Biochemist: A loop tryptophan stands out at this site on a DUF2158 domain-containing protein from Sphingomonadaceae. The target sequence is: MMALLNKPSLMQRECDEWNKRYPIGQAVVVRLDSGEDLHTKTSTEAQLLSGHSAVIWLDGISGCYLLGRVKPVTEEPA

The starting antibody Fv is: VH: QVQLQQSGAELMKPGASVKISCKSTGYIFTGYAIEWIKQRPGHGLEWIGEIDLRYNVTNYNEKFKGKATFTADTSSNTAYMQLSSLTFEDSAVYYCARPEERGEPSGLGYWGQGTSVTVSS VL: DIVMTQSPSSLSASLGGRVTITCKASQDILSFLGWYQHRPGKGPRLLIHYKGKLAPGIPSRFSGGGSGRDYSFNISNLEPEDIATYYCLQERFPPTFGGGTKLEIK

Predicted structure:
């Protein structure tokens, strides 16, 4: 499926912008395939794999997750 | 049915390297991560790290960086862990495991039978 | 690293009885916790995972619960096959195991 290939320079920029903005341990939410929202934290920085995929690891989940599926949770003042 | 079959026991000398295999059957090998766990007698269990076979990418426990290296051969559905510069503290039973579900918090549902590594002079 | 303090380290109980094992985490583990049975000569067996769910094929006499830092695991109607060491595993990074509980049945 050729339509799913991502350009390496765009994906590297996405990783760089994430890593600049968010530290390791950043609170995030992911919509699981079950439809449930999982609230967790990042366990690594974002990285580019093989020039194709921006990925990140999340607490509680084996294996990495596509970065585009991960939404940061912005802390609100009390 | 999902099965993880590990290679046999190894008797090694200090300073050597050893490579343990974990052959998978009964599921799509490249769809899951493979986890590696160490059990020393009297010391319980320690997580070494994982290889995500979807992307052939690794994530190591910092304690084991430089000690353990994960690889895989998708043509034989086999994951490998190499332990380098063996010391007596590397004497343990080593397990491979697979999560119950991918992409969800589900625990390690499938385990190999263990591979004993003994390091002695 | 998150330290998991598992209690007790060993226990003895009668057939048909009930036991409780606890794990306390050094910080909130967001219910990312599993319970494993380990018999000598075999690989560990997943019993309970995230939010206390039973693993496939595990009988309901095994149960788990808790939240935050405090988690418990119960076996009721003890059978001879339950002689094993039991571990909790928390799955925030890096995953860490409790020290184990050796169960004997007399």
């Amino acid at each position: 499926m050729m339509a799913l290939l991502n350009k390496p320079s765009l994906m590297q920029r996405e990783c760089d912008e994430w890593n600049k903005r968010y530290p390791i341990g950043q609170a995030v939410v992911v919509r699981l395939d079950s439809g449930e929202d999982l609230h967790t934290k990042t366990s690594t920085e974002a990285q580019l794999l093989s020039g194709h995929s921006a990925v990140i690891w999340l607490d509680g989940i084996s294996g990495c997750y596509l970065l585009g599926r991960v939404k940061p949770v912005t802390e609100e003042p009390a | 049915q999902v099965q993880l079959q590990q290679s046999g026991a190894e008797l090694m000398k200090p300073g050597a390297s050893v490579k343990i295999s974990c052959k998978s059957t009964g599921y799509i090998f490249t769809g899951y991560a493979i986890e590696w766990i160490k059990q020393r007698p009297g010391h319980g269990l320690e997580w070494i790290g994982e290889i995500d076979l979807r992307y052939n990418v690794t994530n190591y426990n910092e304690k084991f960086k430089g000690k353990a290296t994960f690889t895989a051969d998708t043509s034989s559905n086999t994951a490998y862990m190499q332990l380098s510069s063996l010391t007596f503290e590397d004497s343990a039973v080593y397990y491979c495991a697979r999560p119950e579900e991918r992409g969800e918090p589900s625990g390690l549902g499938y385990w190999g039978q263990g591979t004993s590594v003994t390091v002695s002079s | 690293d998150i330290v998991m303090t598992q209690s007790p380290s060993s226990l003895s109980a009668s057939l048909g009885g009930r036991v409780t094992i606890t794990c306390k985490a050094s910080q909130d583990i967001l219910s990312f916790l599993g319970w494993y049975q380990h018999r000598p000569g075999k690989g560990p067996r997943l019993l309970i995972h995230y939010k206390g769910k039973l693993a496939p094929g595990i009988p309901s006499r095994f149960s788990g619960g808790g939240s935050g830092r405090d988690y418990s695991f119960n076996i009721s109607n003890l059978e001879p096959e339950d002689i094993a060491t039991y571990y909790c595993l928390q799955e925030r990074f890096p995953p860490t195991f409790g020290g184990g509980t050796k169960l004997e049945i007399k």

Structural biologist: All structures and binding effects here are model predictions, so experiments might disagree. HC and LC mark the antibody's heavy and light chains, each numbered sequentially. Every trial is compared with the parent sequence, the best design so far.

Biochemist: Is HC G103S + LC L30I + LC R92N likely to strengthen binding?

Structural biologist: No, it is predicted to weaken it greatly. HC G103 hydrogen-bonds through its backbone to target Y65, LC R92 forms a salt bridge with target D59, and LC L30 makes no steady contact. The variant cannot be placed reliably, but losing arginine's charge may contribute.

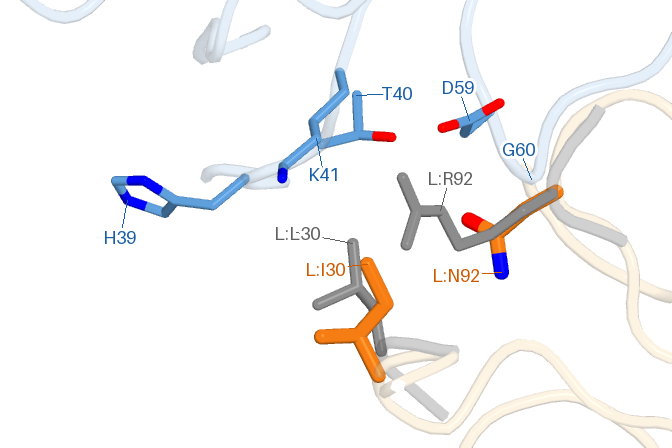
LC R92N and LC L30I are overlaid on the parent pose near target K41 and D59, with old side chains gray, new ones orange and target residues blue. Throughout, dashed lines are the polar contacts of just the one model drawn; the description keeps to bonds found in a majority of the models.

Biochemist: How would you characterise HC G103E + HC L108F?

Structural biologist: Very unfavourable in the prediction, with no dependable binding geometry. HC L108 only grazes target S62, whereas HC G103 bonds to target Y65, possibly using a backbone shape that suits glycine.

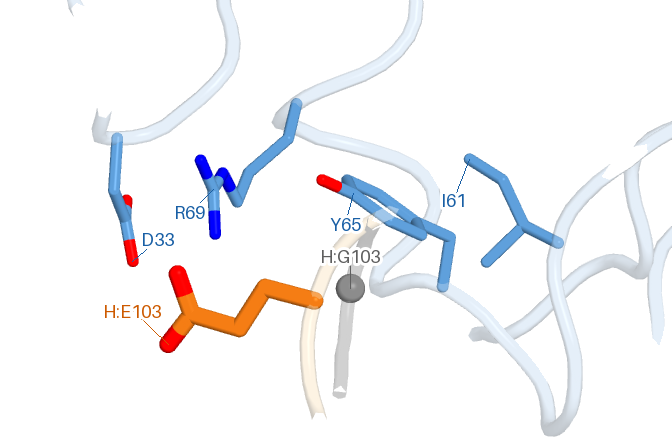
HC G103E is overlaid near target I61, Y65 and R69.

Biochemist: Is HC A33S + HC P99I deleterious?

Structural biologist: Yes, severely so in the model. Both original residues rest against target S62. Isoleucine keeps that contact, while serine only brushes target S62 and G63. Contacts even appear elsewhere, including HC P105 with target L32, so the contacts don't readily explain the loss.

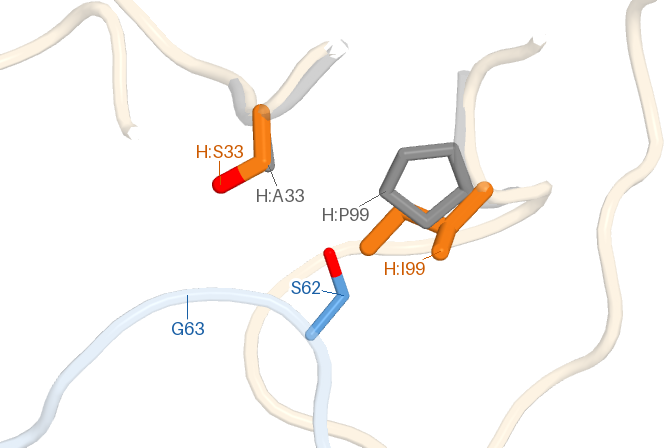
HC A33S and HC P99I appear with target S62 and G63.

Biochemist: If HC D52L + LC F32L were the only difference, would binding remain the same?

Structural biologist: No, predicted binding falls sharply, and the pose is uncertain. HC D52 touches target G63 and hydrogen-bonds to the backbone of target C64, which leucine's side chain cannot do. LC F32 also gives up a ring lying against target L38, T40, D59 and G60.

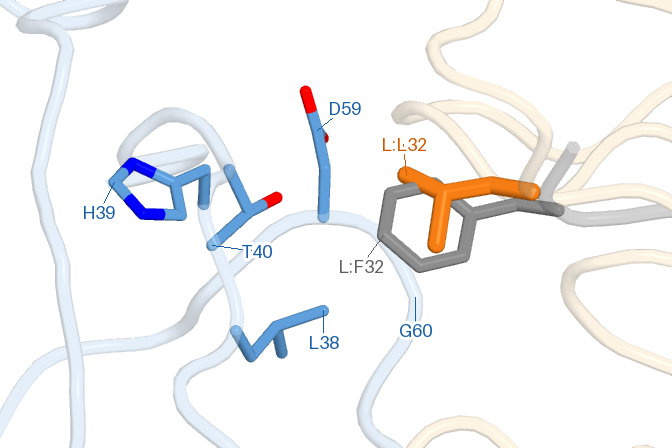
LC F32L appears with target L38, T40, D59 and G60.

Biochemist: Tell me if HC T58M + HC P105G + LC F32Q compromises binding.

Structural biologist: Yes, modelled binding is badly compromised, leaving no clear placement. HC T58 hardly reaches target W57, but HC P105 and LC F32 both contact target L38. Glycine and glutamine probably offer that leucine less hydrophobic cover.

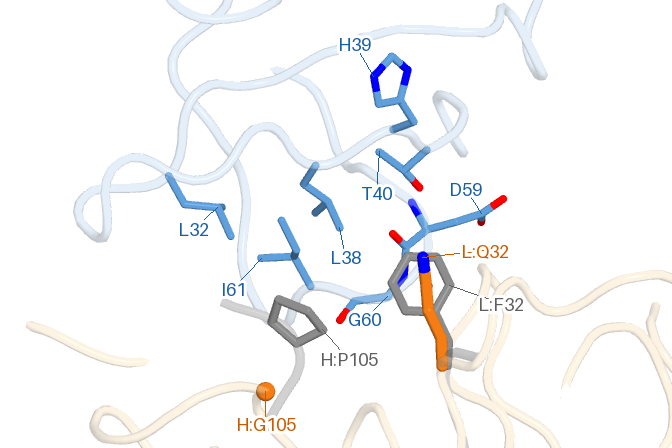
LC F32Q and HC P105G are overlaid near target L32, L38 and G60.

Biochemist: Does LC F32Q + LC Y50L leave affinity intact?

Structural biologist: No, predicted affinity drops steeply. Both aromatic rings sit against target L38 in the parent. The new contacts are uncertain, but removing both rings may dismantle that packing.

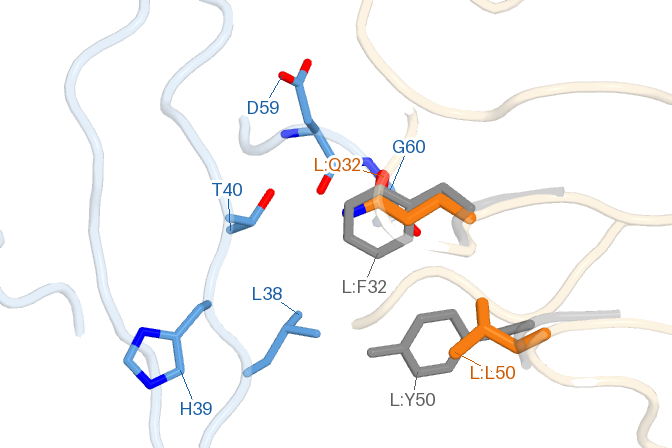
LC F32Q and LC Y50L are overlaid near target L38 and T40.

Biochemist: Is HC E104D + HC L108M + LC F32H likely to strengthen binding?

Structural biologist: No, much weaker binding is expected, without a trustworthy pose. HC E104 leans on target L32, and HC L108 skims target S62. Aspartate has less reach, and histidine is more polar than LC F32 beside target L38; either could matter.

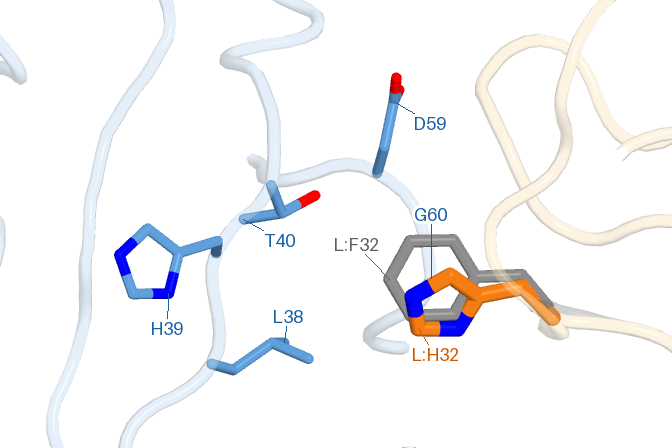
LC F32H appears with target L38, T40 and D59.

Biochemist: What is the effect of HC Y55I + LC E91F?

Structural biologist: Unfavourable: predicted binding suffers, though less drastically. Isoleucine retains tyrosine's contacts with target L49 and C64. LC F91 keeps the backbone hydrogen bond to target G60 and adds packing against target G60 and S62. However, HC A33 loses target S62 and LC Y50 loses target L38, suggesting that neighbours are displaced.

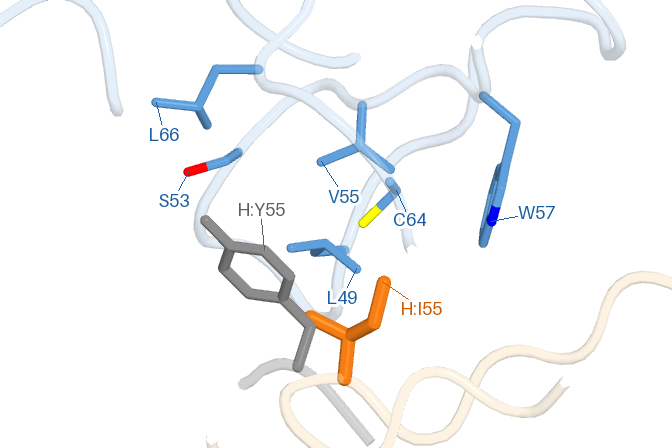
HC Y55I appears with target L49, C64 and L66.

Biochemist: Is HC V57I + HC G103N + HC P105G deleterious?

Structural biologist: Yes, the computed loss is large, and the arrangement is unresolved. HC V57 sits against target L49 and W57, where isoleucine adds bulk. The other replacements remove a glycine and a proline, perhaps reshaping the CDR-H3 loop where it meets target Y65 and L38.

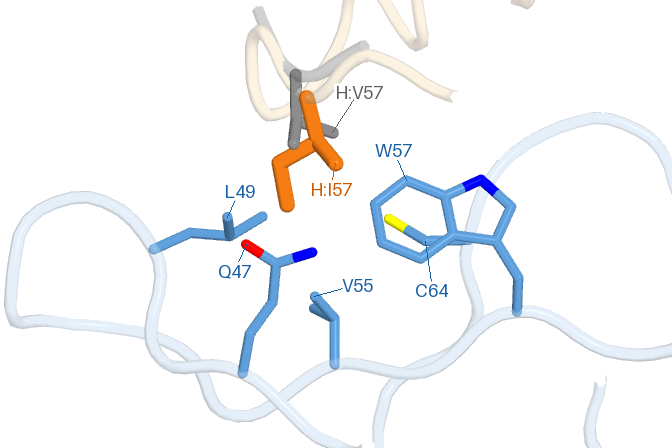
HC V57I is overlaid near target L49 and W57.

Biochemist: With only HC Y55T + LC F32L, would binding stay the same?

Structural biologist: No, it is predicted to decrease greatly. Smaller residues replace the rings at HC Y55, against target L49 and C64, and LC F32, against target L38. Both patches may be underfilled, though no reliable structure shows this.

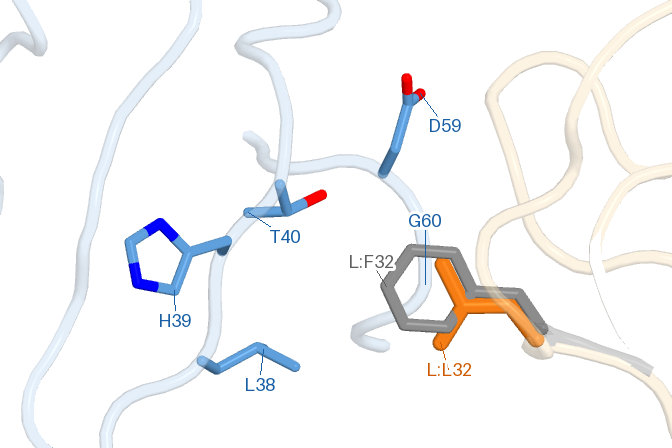
LC F32L is overlaid near target L38, T40 and G60.

Biochemist: Does HC R54Y + HC E104S compromise binding?

Structural biologist: Yes, heavily in the model, which cannot settle on a placement. HC R54 hydrogen-bonds to the backbone of target C64, and HC E104 contacts target L32. Tyrosine may miss the bond, and serine may be too short for the packing.

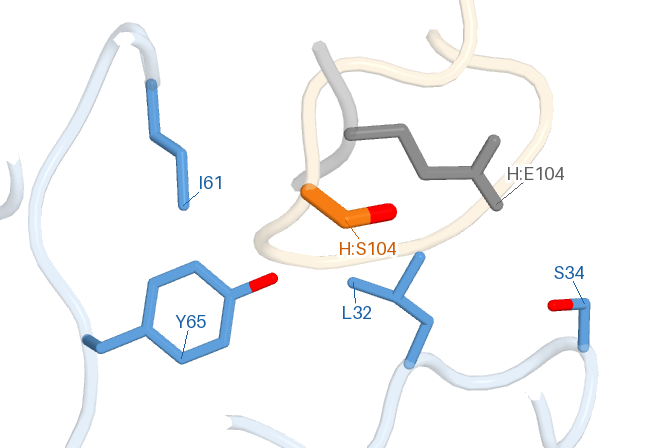
HC E104S appears with target L32, S34 and Y65.

Biochemist: Does HC E50V + HC R54H + LC F32W leave affinity intact?

Structural biologist: No, computed affinity plunges, and the new contacts are unknown. HC E50 hydrogen-bonds to target W57 and the backbone of target G63, which valine's side chain cannot do. Histidine may fall short of target C64, and tryptophan may crowd target L38.

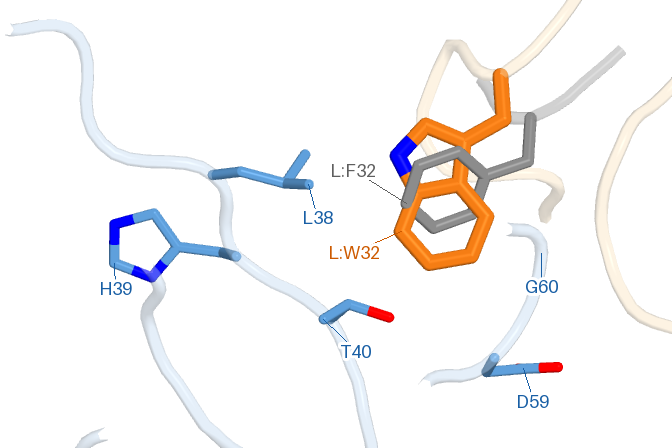
LC F32W appears with target L38, T40 and G60.

Biochemist: Is HC D52K + HC P99E + LC L30T likely to strengthen binding?

Structural biologist: No, the prediction is far weaker binding with no settled geometry. Lysine reverses the charge beside target G63 and C64, and glutamate puts a charge where proline meets target S62. Both seem likelier causes than replacing LC L30, which lacks a steady contact.

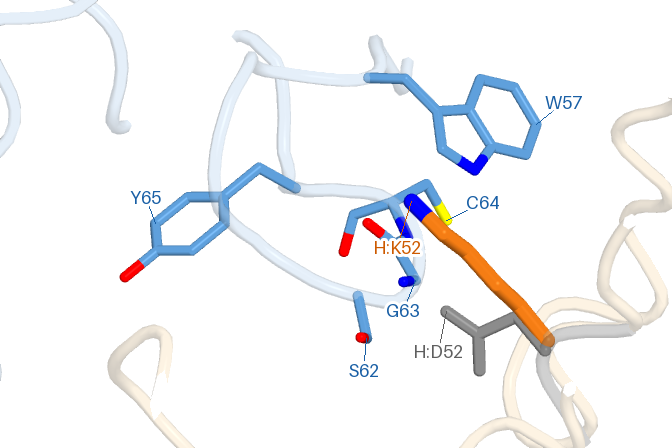
HC D52K is overlaid near target G63 and C64.

Biochemist: How would you characterise LC Y50W + LC R92Q?

Structural biologist: Strongly unfavourable as modelled, with an uncertain pose. Tryptophan enlarges the ring beside target L38. Glutamine removes a positive charge near target K41, which might ease repulsion, but it also forfeits the salt bridge to target D59.

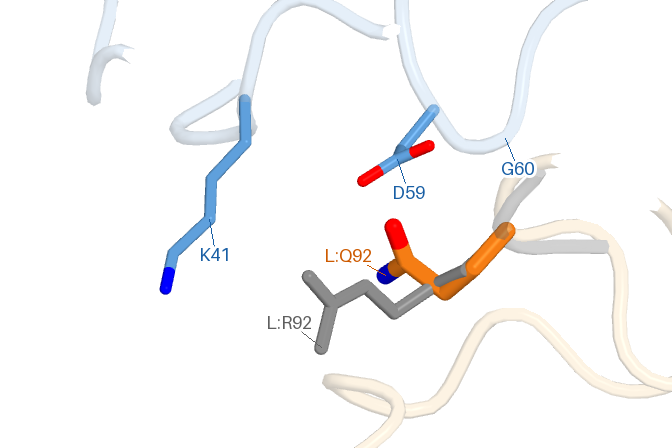
LC R92Q is overlaid near target K41 and D59.

Biochemist: Is HC P105G + LC F32L + LC R92K deleterious?

Structural biologist: Yes, the predicted loss is severe, so the starting design remains the parent sequence. Lysine preserves the charge facing target D59, though not arginine's geometry, and the other replacements probably thin the packing around target L38. No dependable pose is available to check this.

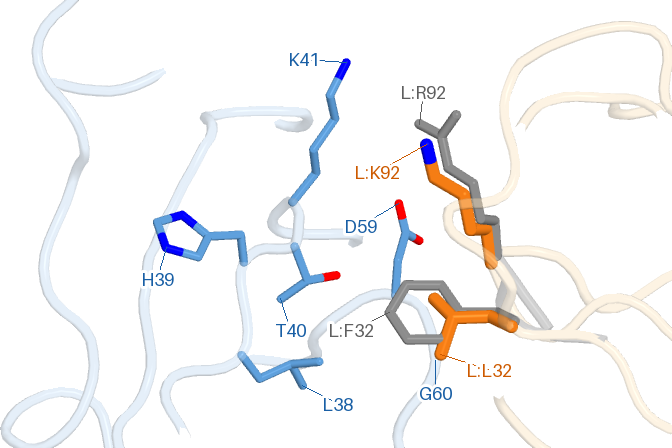
LC F32L and LC R92K are overlaid near target L38, K41 and D59.

Biochemist: With only HC T58A + HC E100R + HC L108F, would binding remain the same?

Structural biologist: No, predicted binding increases, and this becomes the parent sequence. Before and after, HC position 58 only grazes target W57, HC 108 only grazes target S62, and HC 100 has no steady contact. HC A33 even loses its packing against target S62. The contacts don't explain the gain, and no single replacement can take the credit.

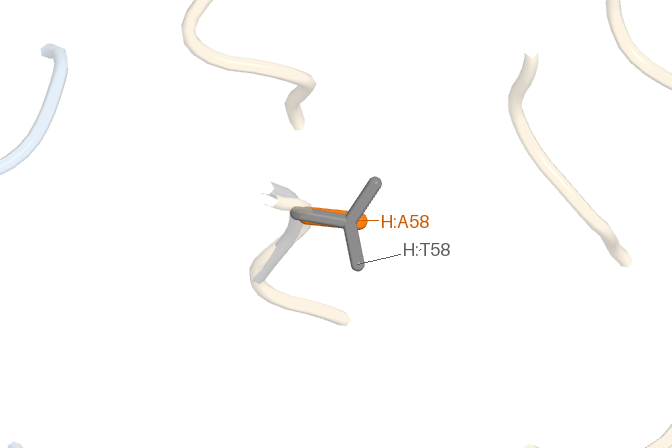
HC T58A appears with no target residue close enough to draw.

Biochemist: Tell me if HC P105G + LC F93L compromises binding.

Structural biologist: Yes, greatly in the prediction, so neither is kept. HC P105 rests against target L38 and G60, while LC F93 contacts target S43 and bonds through its backbone to target D59. The variant's placement is unclear, but glycine may loosen the loop, and leucine offers less surface.

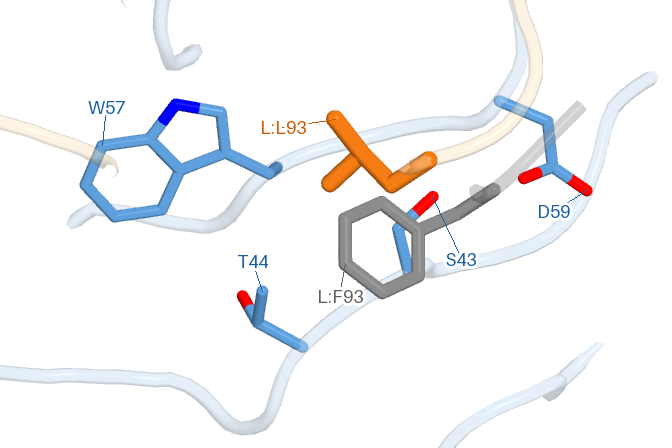
LC F93L appears with target S43, W57 and D59.

Biochemist: Does HC E101V + LC F93R leave affinity intact?

Structural biologist: Predicted affinity actually increases, and both replacements are kept. HC position 101 makes no steady contact either way. LC R93 preserves the contact with target S43 and the backbone bond to target D59, adding packing against target W57 and hydrogen bonds to the backbone of target L58 and I61. Arginine's long, hydrogen-donating side chain suits backbone carbonyls and plausibly helps, although its effect isn't isolated.

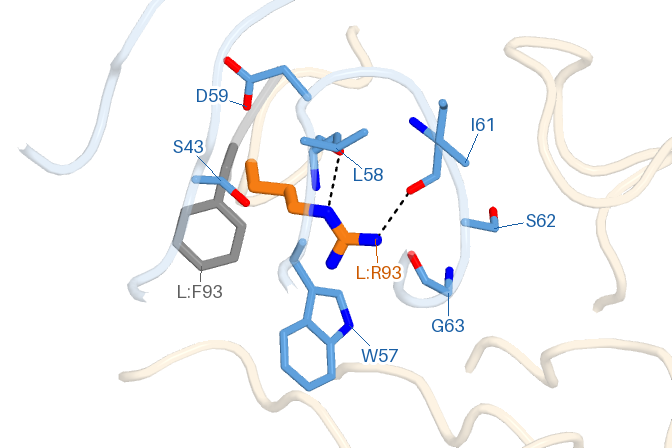
LC F93R appears with target S43, W57, L58, D59 and I61.

Biochemist: Which design is best overall?

Structural biologist: The one carrying HC T58A + HC E100R + HC E101V + HC L108F + LC F93R, predicted to bind far better than the start, with a confidently modelled interface. Its sequence is: VH: QVQLQQSGAELMKPGASVKISCKSTGYIFTGYAIEWIKQRPGHGLEWIGEIDLRYNVANYNEKFKGKATFTADTSSNTAYMQLSSLTFEDSAVYYCARPRVRGEPSGFGYWGQGTSVTVSS VL: DIVMTQSPSSLSASLGGRVTITCKASQDILSFLGWYQHRPGKGPRLLIHYKGKLAPGIPSRFSGGGSGRDYSFNISNLEPEDIATYYCLQERRPPTFGGGTKLEIK

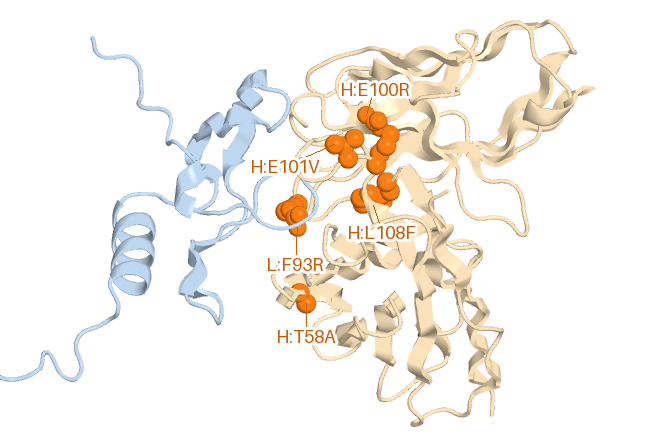
The final complex shows the target in pale blue and the binder in pale orange, with side chains that differ from the start as orange spheres.

Biochemist: What does this target want from a binder?

Structural biologist: The predictions favour polar partners for the target loop from W57 to Y65, especially its backbone. These are acids at HC E35, E50 and D52, arginines at HC R54 and LC R93, and backbone bonds from HC G103 and LC E91, with LC R92 pairing with target D59. Around them, they favour hydrophobic cover: LC F32, LC Y50 and HC P105 over target L38, and HC Y55 and V57 over target L49.

They disfavour combinations that replace LC F32, LC R92, HC G103 or HC P105, or remove the hydrogen-bonding groups facing target G63 and C64. Since every trial combines replacements, each positional preference remains an inference.